User: The target is a ToxN/AbiQ family toxin from a type III toxin-antitoxin system of Pasteurellaceae.

Target sequence: MASNTLELYYIDDEYIRFLKQAGNNGVENNYAKADNQKPYLGVVLVVNTYKYFAPLSSPKAKYERMADSNPTVFKIIKGKDKKLLGVVRLNNMIPAPDTVLSRIEVNSISNQGYKNLLLSQRRIILSNAGRIQRKAEIMYDLVVNKKNEFYCKLSNNFSELEKSSDNYTKLESSE

Starting minibinder: MTPRELMDLQLRLLRESDLVDDSSDESIESEIESVFRQLLAEKRRLRNEDTEEARRLRAFMEIFFKV

How does this design sit on the toxin?

Expert: All structures and effects on binding described here are computed predictions, not measurements.

The binder has three helices. On the first, Leu11 rests against the target's Phe150, Lys153 and Leu154, while Arg15 hydrogen-bonds to the target's Asn92, Asn156 and nearby backbone. The binder's acidic Asp18, Asp21 and Glu29 face a basic patch formed by the toxin's Lys38, Lys60, Lys62 and Arg89. From the third helix, Phe60, Ile63 and Phe64 cover the target's Phe150, Tyr151 and Leu154.

The best design at any point serves as the template for the next variant.

User: What happens with R15N and D18E together?

Expert: The modelled interaction gets much weaker. In the first helix, Arg15 reaches the target's Asn92, Asn156 and the backbone of Leu154 and Ser155, but the shorter Asn15 loses those hydrogen bonds. Glu18 keeps the salt bridge to the target's Arg89 and adds one to Lys62, yet gives up Asn91 and Asn92 and approaches the like-charged Glu28. Losing the arginine network is a plausible cause, though the two mutations cannot be separated.

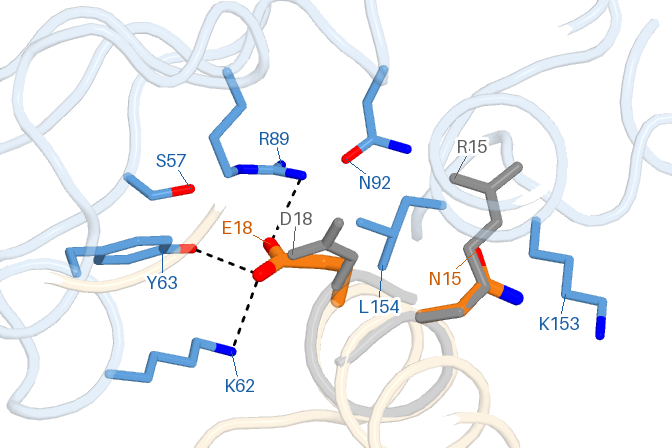
R15N and D18E near the target's Arg89, Asn92 and Leu154, with old side chains in gray, new ones in orange and target residues in blue. Dashes in these pictures mark polar contacts in a single prediction; the text goes by what most predictions agree on, which may be fewer bonds.

User: What about F60L?

Expert: It ranks about the same, so the template stays. Leucine at this third-helix position leans on the target's Phe150, as phenylalanine does. The contact seems to need a hydrophobic side chain more than an aromatic ring.

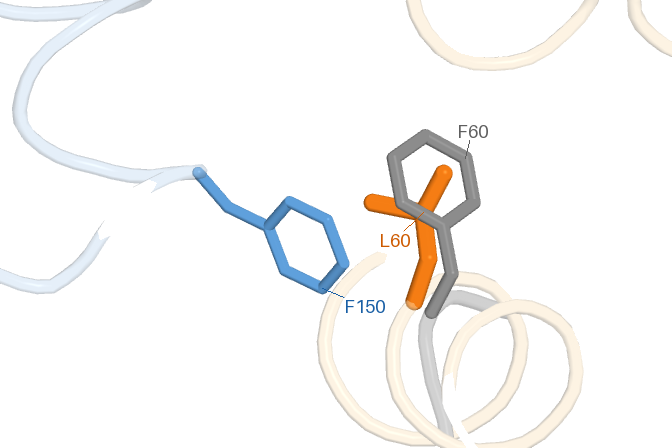
F60L beside the target's Phe150.

User: And D21W with F64Q?

Expert: This variant is a poorer predicted binder. Asp21, in the loop after the first helix, forms salt bridges with the target's Lys38, Lys60 and Arg89 and a hydrogen bond with Ser57. Tryptophan trades these for packing against Tyr31, Ala32, Gln37 and Lys38. In the third helix, Gln64 keeps its backbone hydrogen bonds but loses the phenylalanine's packing on the target's Phe150, Tyr151 and Leu154. Either loss could account for the drop.

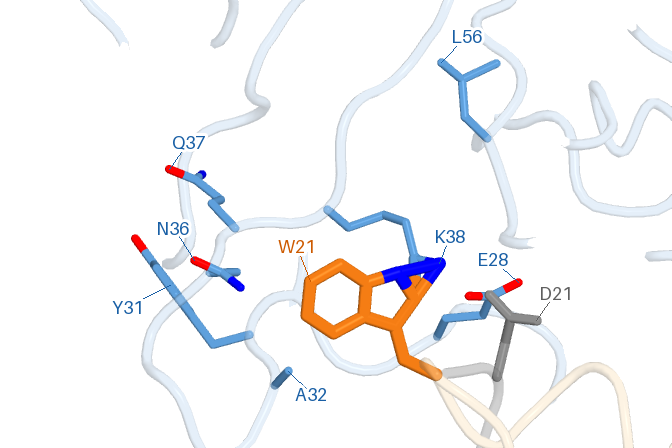
D21W among the target's Tyr31, Ala32, Gln37 and Lys38.

User: How does I63Q fare?

Expert: The modelled interaction gets stronger, and this variant becomes the template. Ile63 in the third helix simply touches the target's Tyr151. Glutamine preserves that packing and adds a hydrogen bond, which an amide can offer a tyrosine and a hydrocarbon cannot.

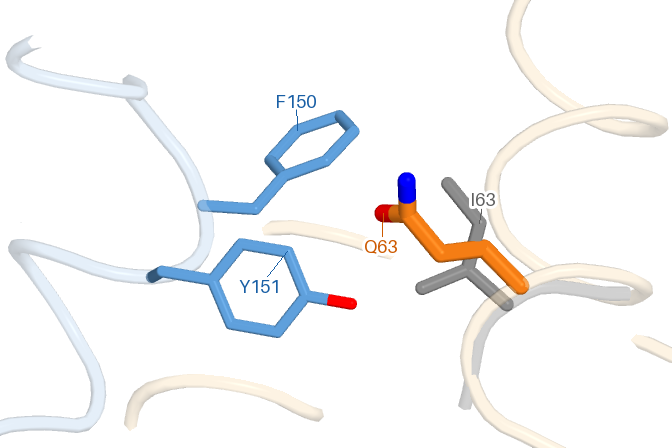
I63Q next to the target's Phe150 and Tyr151.

User: What does Q63A do at that same position?

Expert: The ranking is essentially unchanged, and Gln63 stays. Alanine loses the hydrogen bond and only grazes the target's Ala67, Asn70 and Tyr151. That bond is therefore unlikely to explain the earlier gain by itself. Perhaps removing isoleucine is what helps, since its branched side chain suits a helix less well than either replacement.

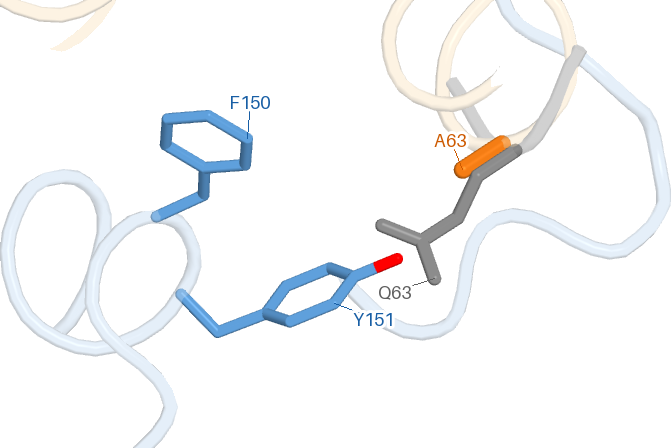
Q63A by the target's Phe150 and Tyr151.

User: What about E33A?

Expert: The mutation is computed to be neutral and is not kept. Glu33 in the second helix lies against the target's Arg65 and forms a salt bridge with it, whereas alanine hardly reaches it. The pair appears dispensable, as salt bridges often are when water competes for both charges.

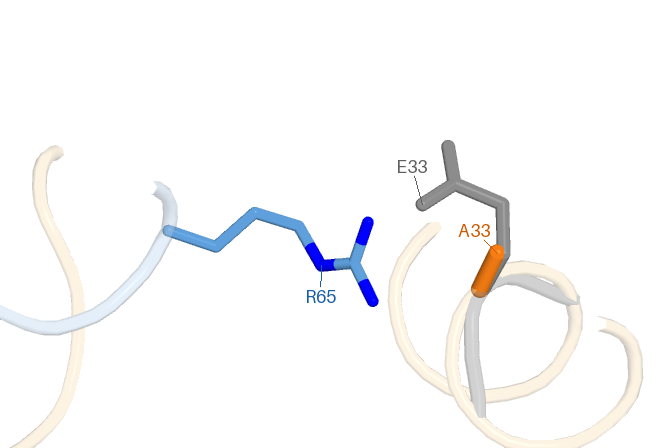
E33A opposite the target's Arg65.

User: Suppose E29D is combined with F65P?

Expert: The variant ranks lower than the template. Glu29 in the second helix bridges to the target's Lys60 and Lys62, while the shorter aspartate holds no lasting contact. In the binder's tail, Pro65 touches the target's Ala67 in place of Arg65, and proline also restricts the backbone. The pair does not show how much each contributes.

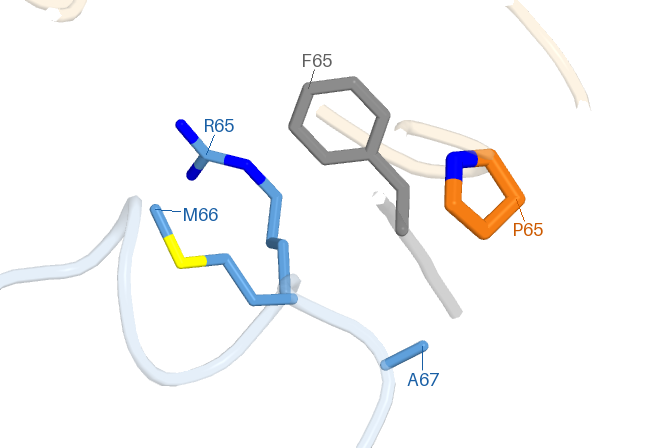
F65P near the target's Arg65, Met66 and Ala67.

User: And F36L with F64L?

Expert: The modelled interaction holds steady, so neither is carried forward. Leu36 in the second helix still rests on the target's Arg65. Leu64 retains its backbone hydrogen bonds and contact with the target's Tyr151, gaining packing on Asn70 but leaving Phe150 and Leu154. The binder's Arg4 and Leu57 now meet Phe150, which may compensate.

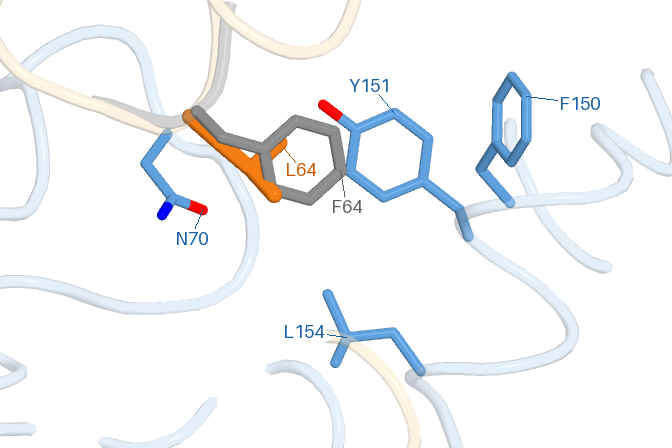
F64L among the target's Asn70, Phe150, Tyr151 and Leu154.

User: What comes of L9Y and R12D?

Expert: Together they give a better predicted binder, which becomes the template. Both sit in the first helix, where neither Leu9 nor Arg12 has a persistent target contact. Tyr9 has none either, but Asp12 forms a salt bridge with the target's Lys153, as the binder's Asp8 loses its own. Replacing a positive charge with a negative one near that lysine is a reasonable explanation, although no variant isolates it. The binder's Asp22 also picks up contact with the target's Lys33.

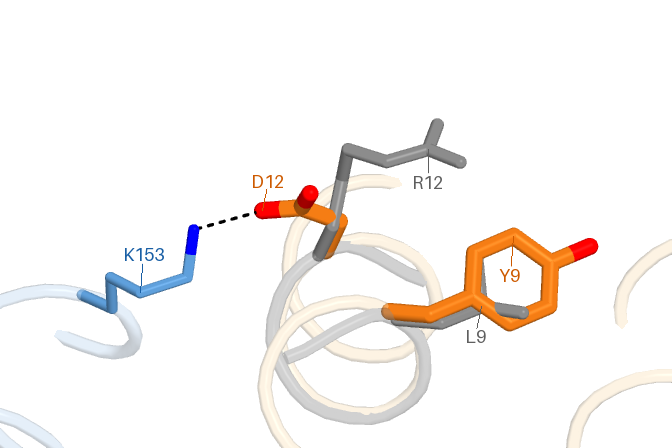
R12D and L9Y, with the target's Lys153.

User: How about L11A?

Expert: It is computed to be strongly unfavorable. Leu11 extends from the first helix to the target's Phe150, Lys153 and Leu154. Alanine still touches the latter two but falls short of Phe150, and the binder's Arg4 loses that ring too. The small methyl group probably leaves this hydrophobic patch underfilled.

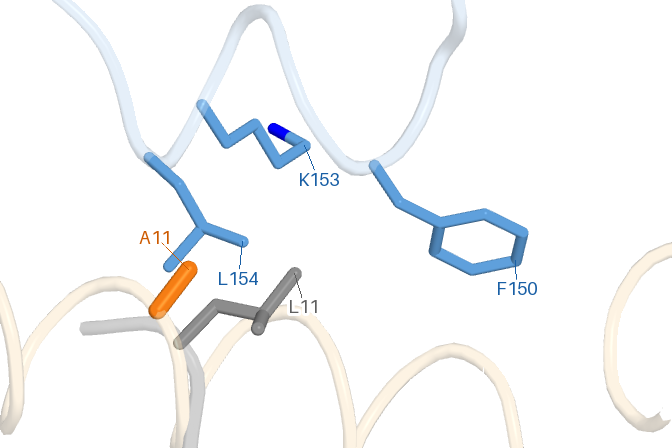
L11A facing the target's Phe150, Lys153 and Leu154.

User: What does E29D do alone?

Expert: It ranks far lower. Glu29 forms a salt bridge with the target's Lys60 in this template, and aspartate again finds no stable partner. The binder's Leu14, Asp18 and Asp21 also shed contacts. The charge is unchanged, so reach is the likely issue, perhaps along with aspartate's poorer fit in a helix. This mutation could also have been enough to lower the earlier pair with F65P.

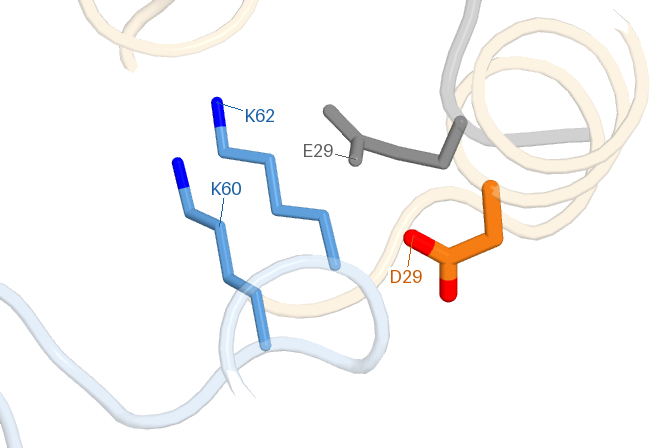
E29D near the target's Lys60 and Lys62.

User: And F65L?

Expert: This is a much poorer predicted binder, and it cannot be placed on the target with confidence. In the template, Phe65 in the tail only brushes the target's Arg65, Met66 and Ala67, so its contacts do not explain the result. The ring might support the binder's own fold, but that is speculation.

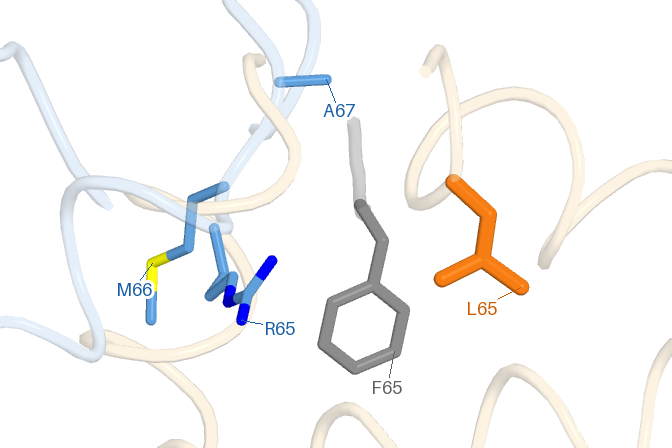
F65L laid onto the template's pose, by the target's Arg65, Met66 and Ala67.

User: What is the effect of D22G?

Expert: The modelled interaction gets weaker. Asp22, in the loop after the first helix, lies against the target's Lys33 and hydrogen-bonds to it through the backbone. Glycine loses both contacts and merely skims the target's Lys60. Its flexibility may also loosen the loop that presents the binder's Asp21.

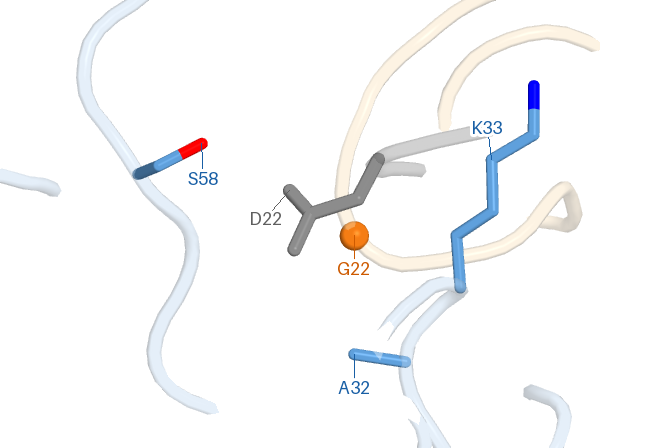
D22G near the target's Ala32, Lys33 and Ser58.

User: What about D18Y and D22Y together?

Expert: The pair is computed to be highly unfavorable, and no reliable binding arrangement emerges. In the template, Asp18 forms salt bridges with the target's Lys62 and Arg89 and a hydrogen bond with Asn91, while Asp22 meets Lys33. Bulky, neutral tyrosines probably suit this basic surface poorly, but neither can be singled out.

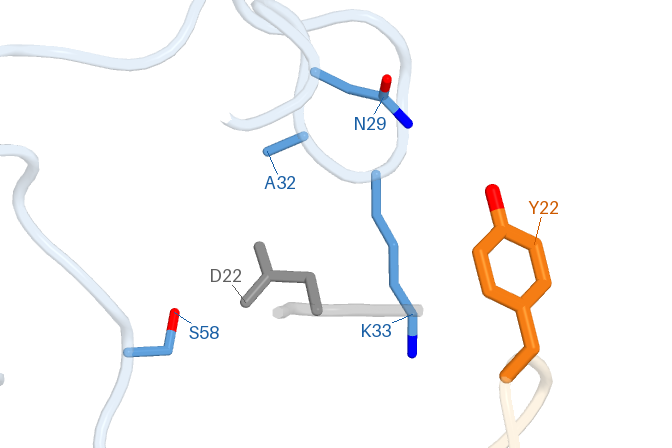
D22Y laid onto the template's pose, near the target's Asn29, Ala32, Lys33 and Ser58.

User: How does E52P fare?

Expert: It ranks lower. Neither glutamate nor proline at this third-helix position keeps contact with the target. However, the binder's distant Asp21 loses its bonds to the target's Lys38 and Ser57. Proline lacks the backbone NH that helices use for hydrogen bonding, so it may disturb the fold and shift the interface indirectly.

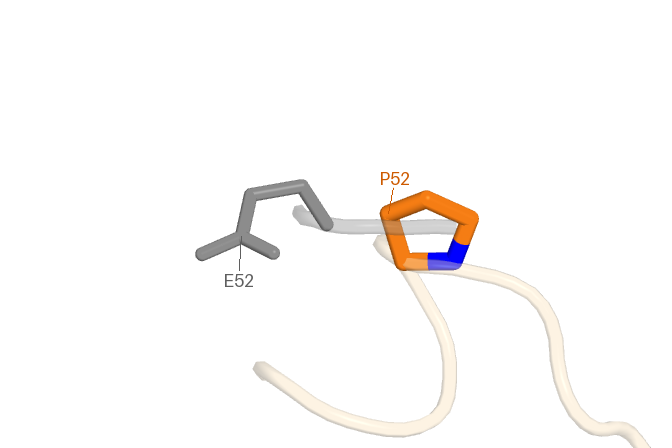
E52P, with no target residue close enough to be drawn.

User: Which design is best overall?

Expert: The one carrying I63Q, L9Y and R12D, a far better predicted binder than the start, with a confidently modelled interface.

Final sequence: MTPRELMDYQLDLLRESDLVDDSSDESIESEIESVFRQLLAEKRRLRNEDTEEARRLRAFMEQFFKV

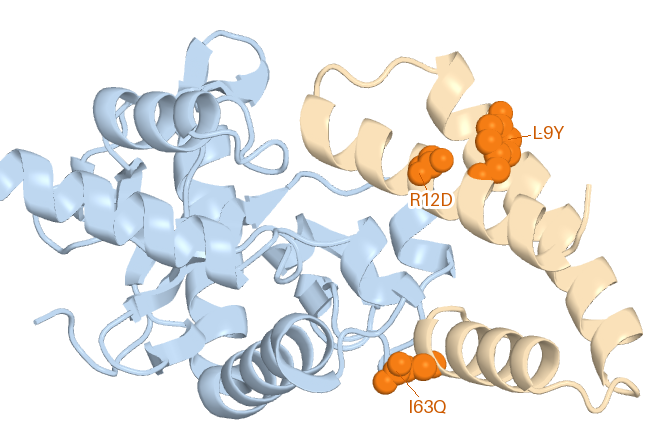
The final complex, with the target in pale blue, the binder in pale orange and side chains that differ from the start as orange spheres.

User: So what does this target want from a binder?

Expert: The predictions favor hydrophobic cover for the target's Phe150, Tyr151 and Leu154. Binder position 11 does much better with leucine than alanine. Position 60 accepts leucine or phenylalanine, as do 36 and 64 when changed together. At 63, glutamine or alanine is preferred to isoleucine.

They also favor acidic groups facing the toxin's basic residues: a full-length glutamate at binder position 29, aspartate at 22 and, judging from paired mutations, aspartates at 12, 18 and 21. Arg15 in the binder looks worth keeping for its hydrogen bonds, again on paired evidence, while Glu33 is optional.

In the binder, the predictions argue against shortening Leu11 or Glu29, putting glycine at 22 or proline at 52, and probably against bulky aromatics in the acidic stretch. They also favor phenylalanine over leucine at 65, despite how lightly it touches the target.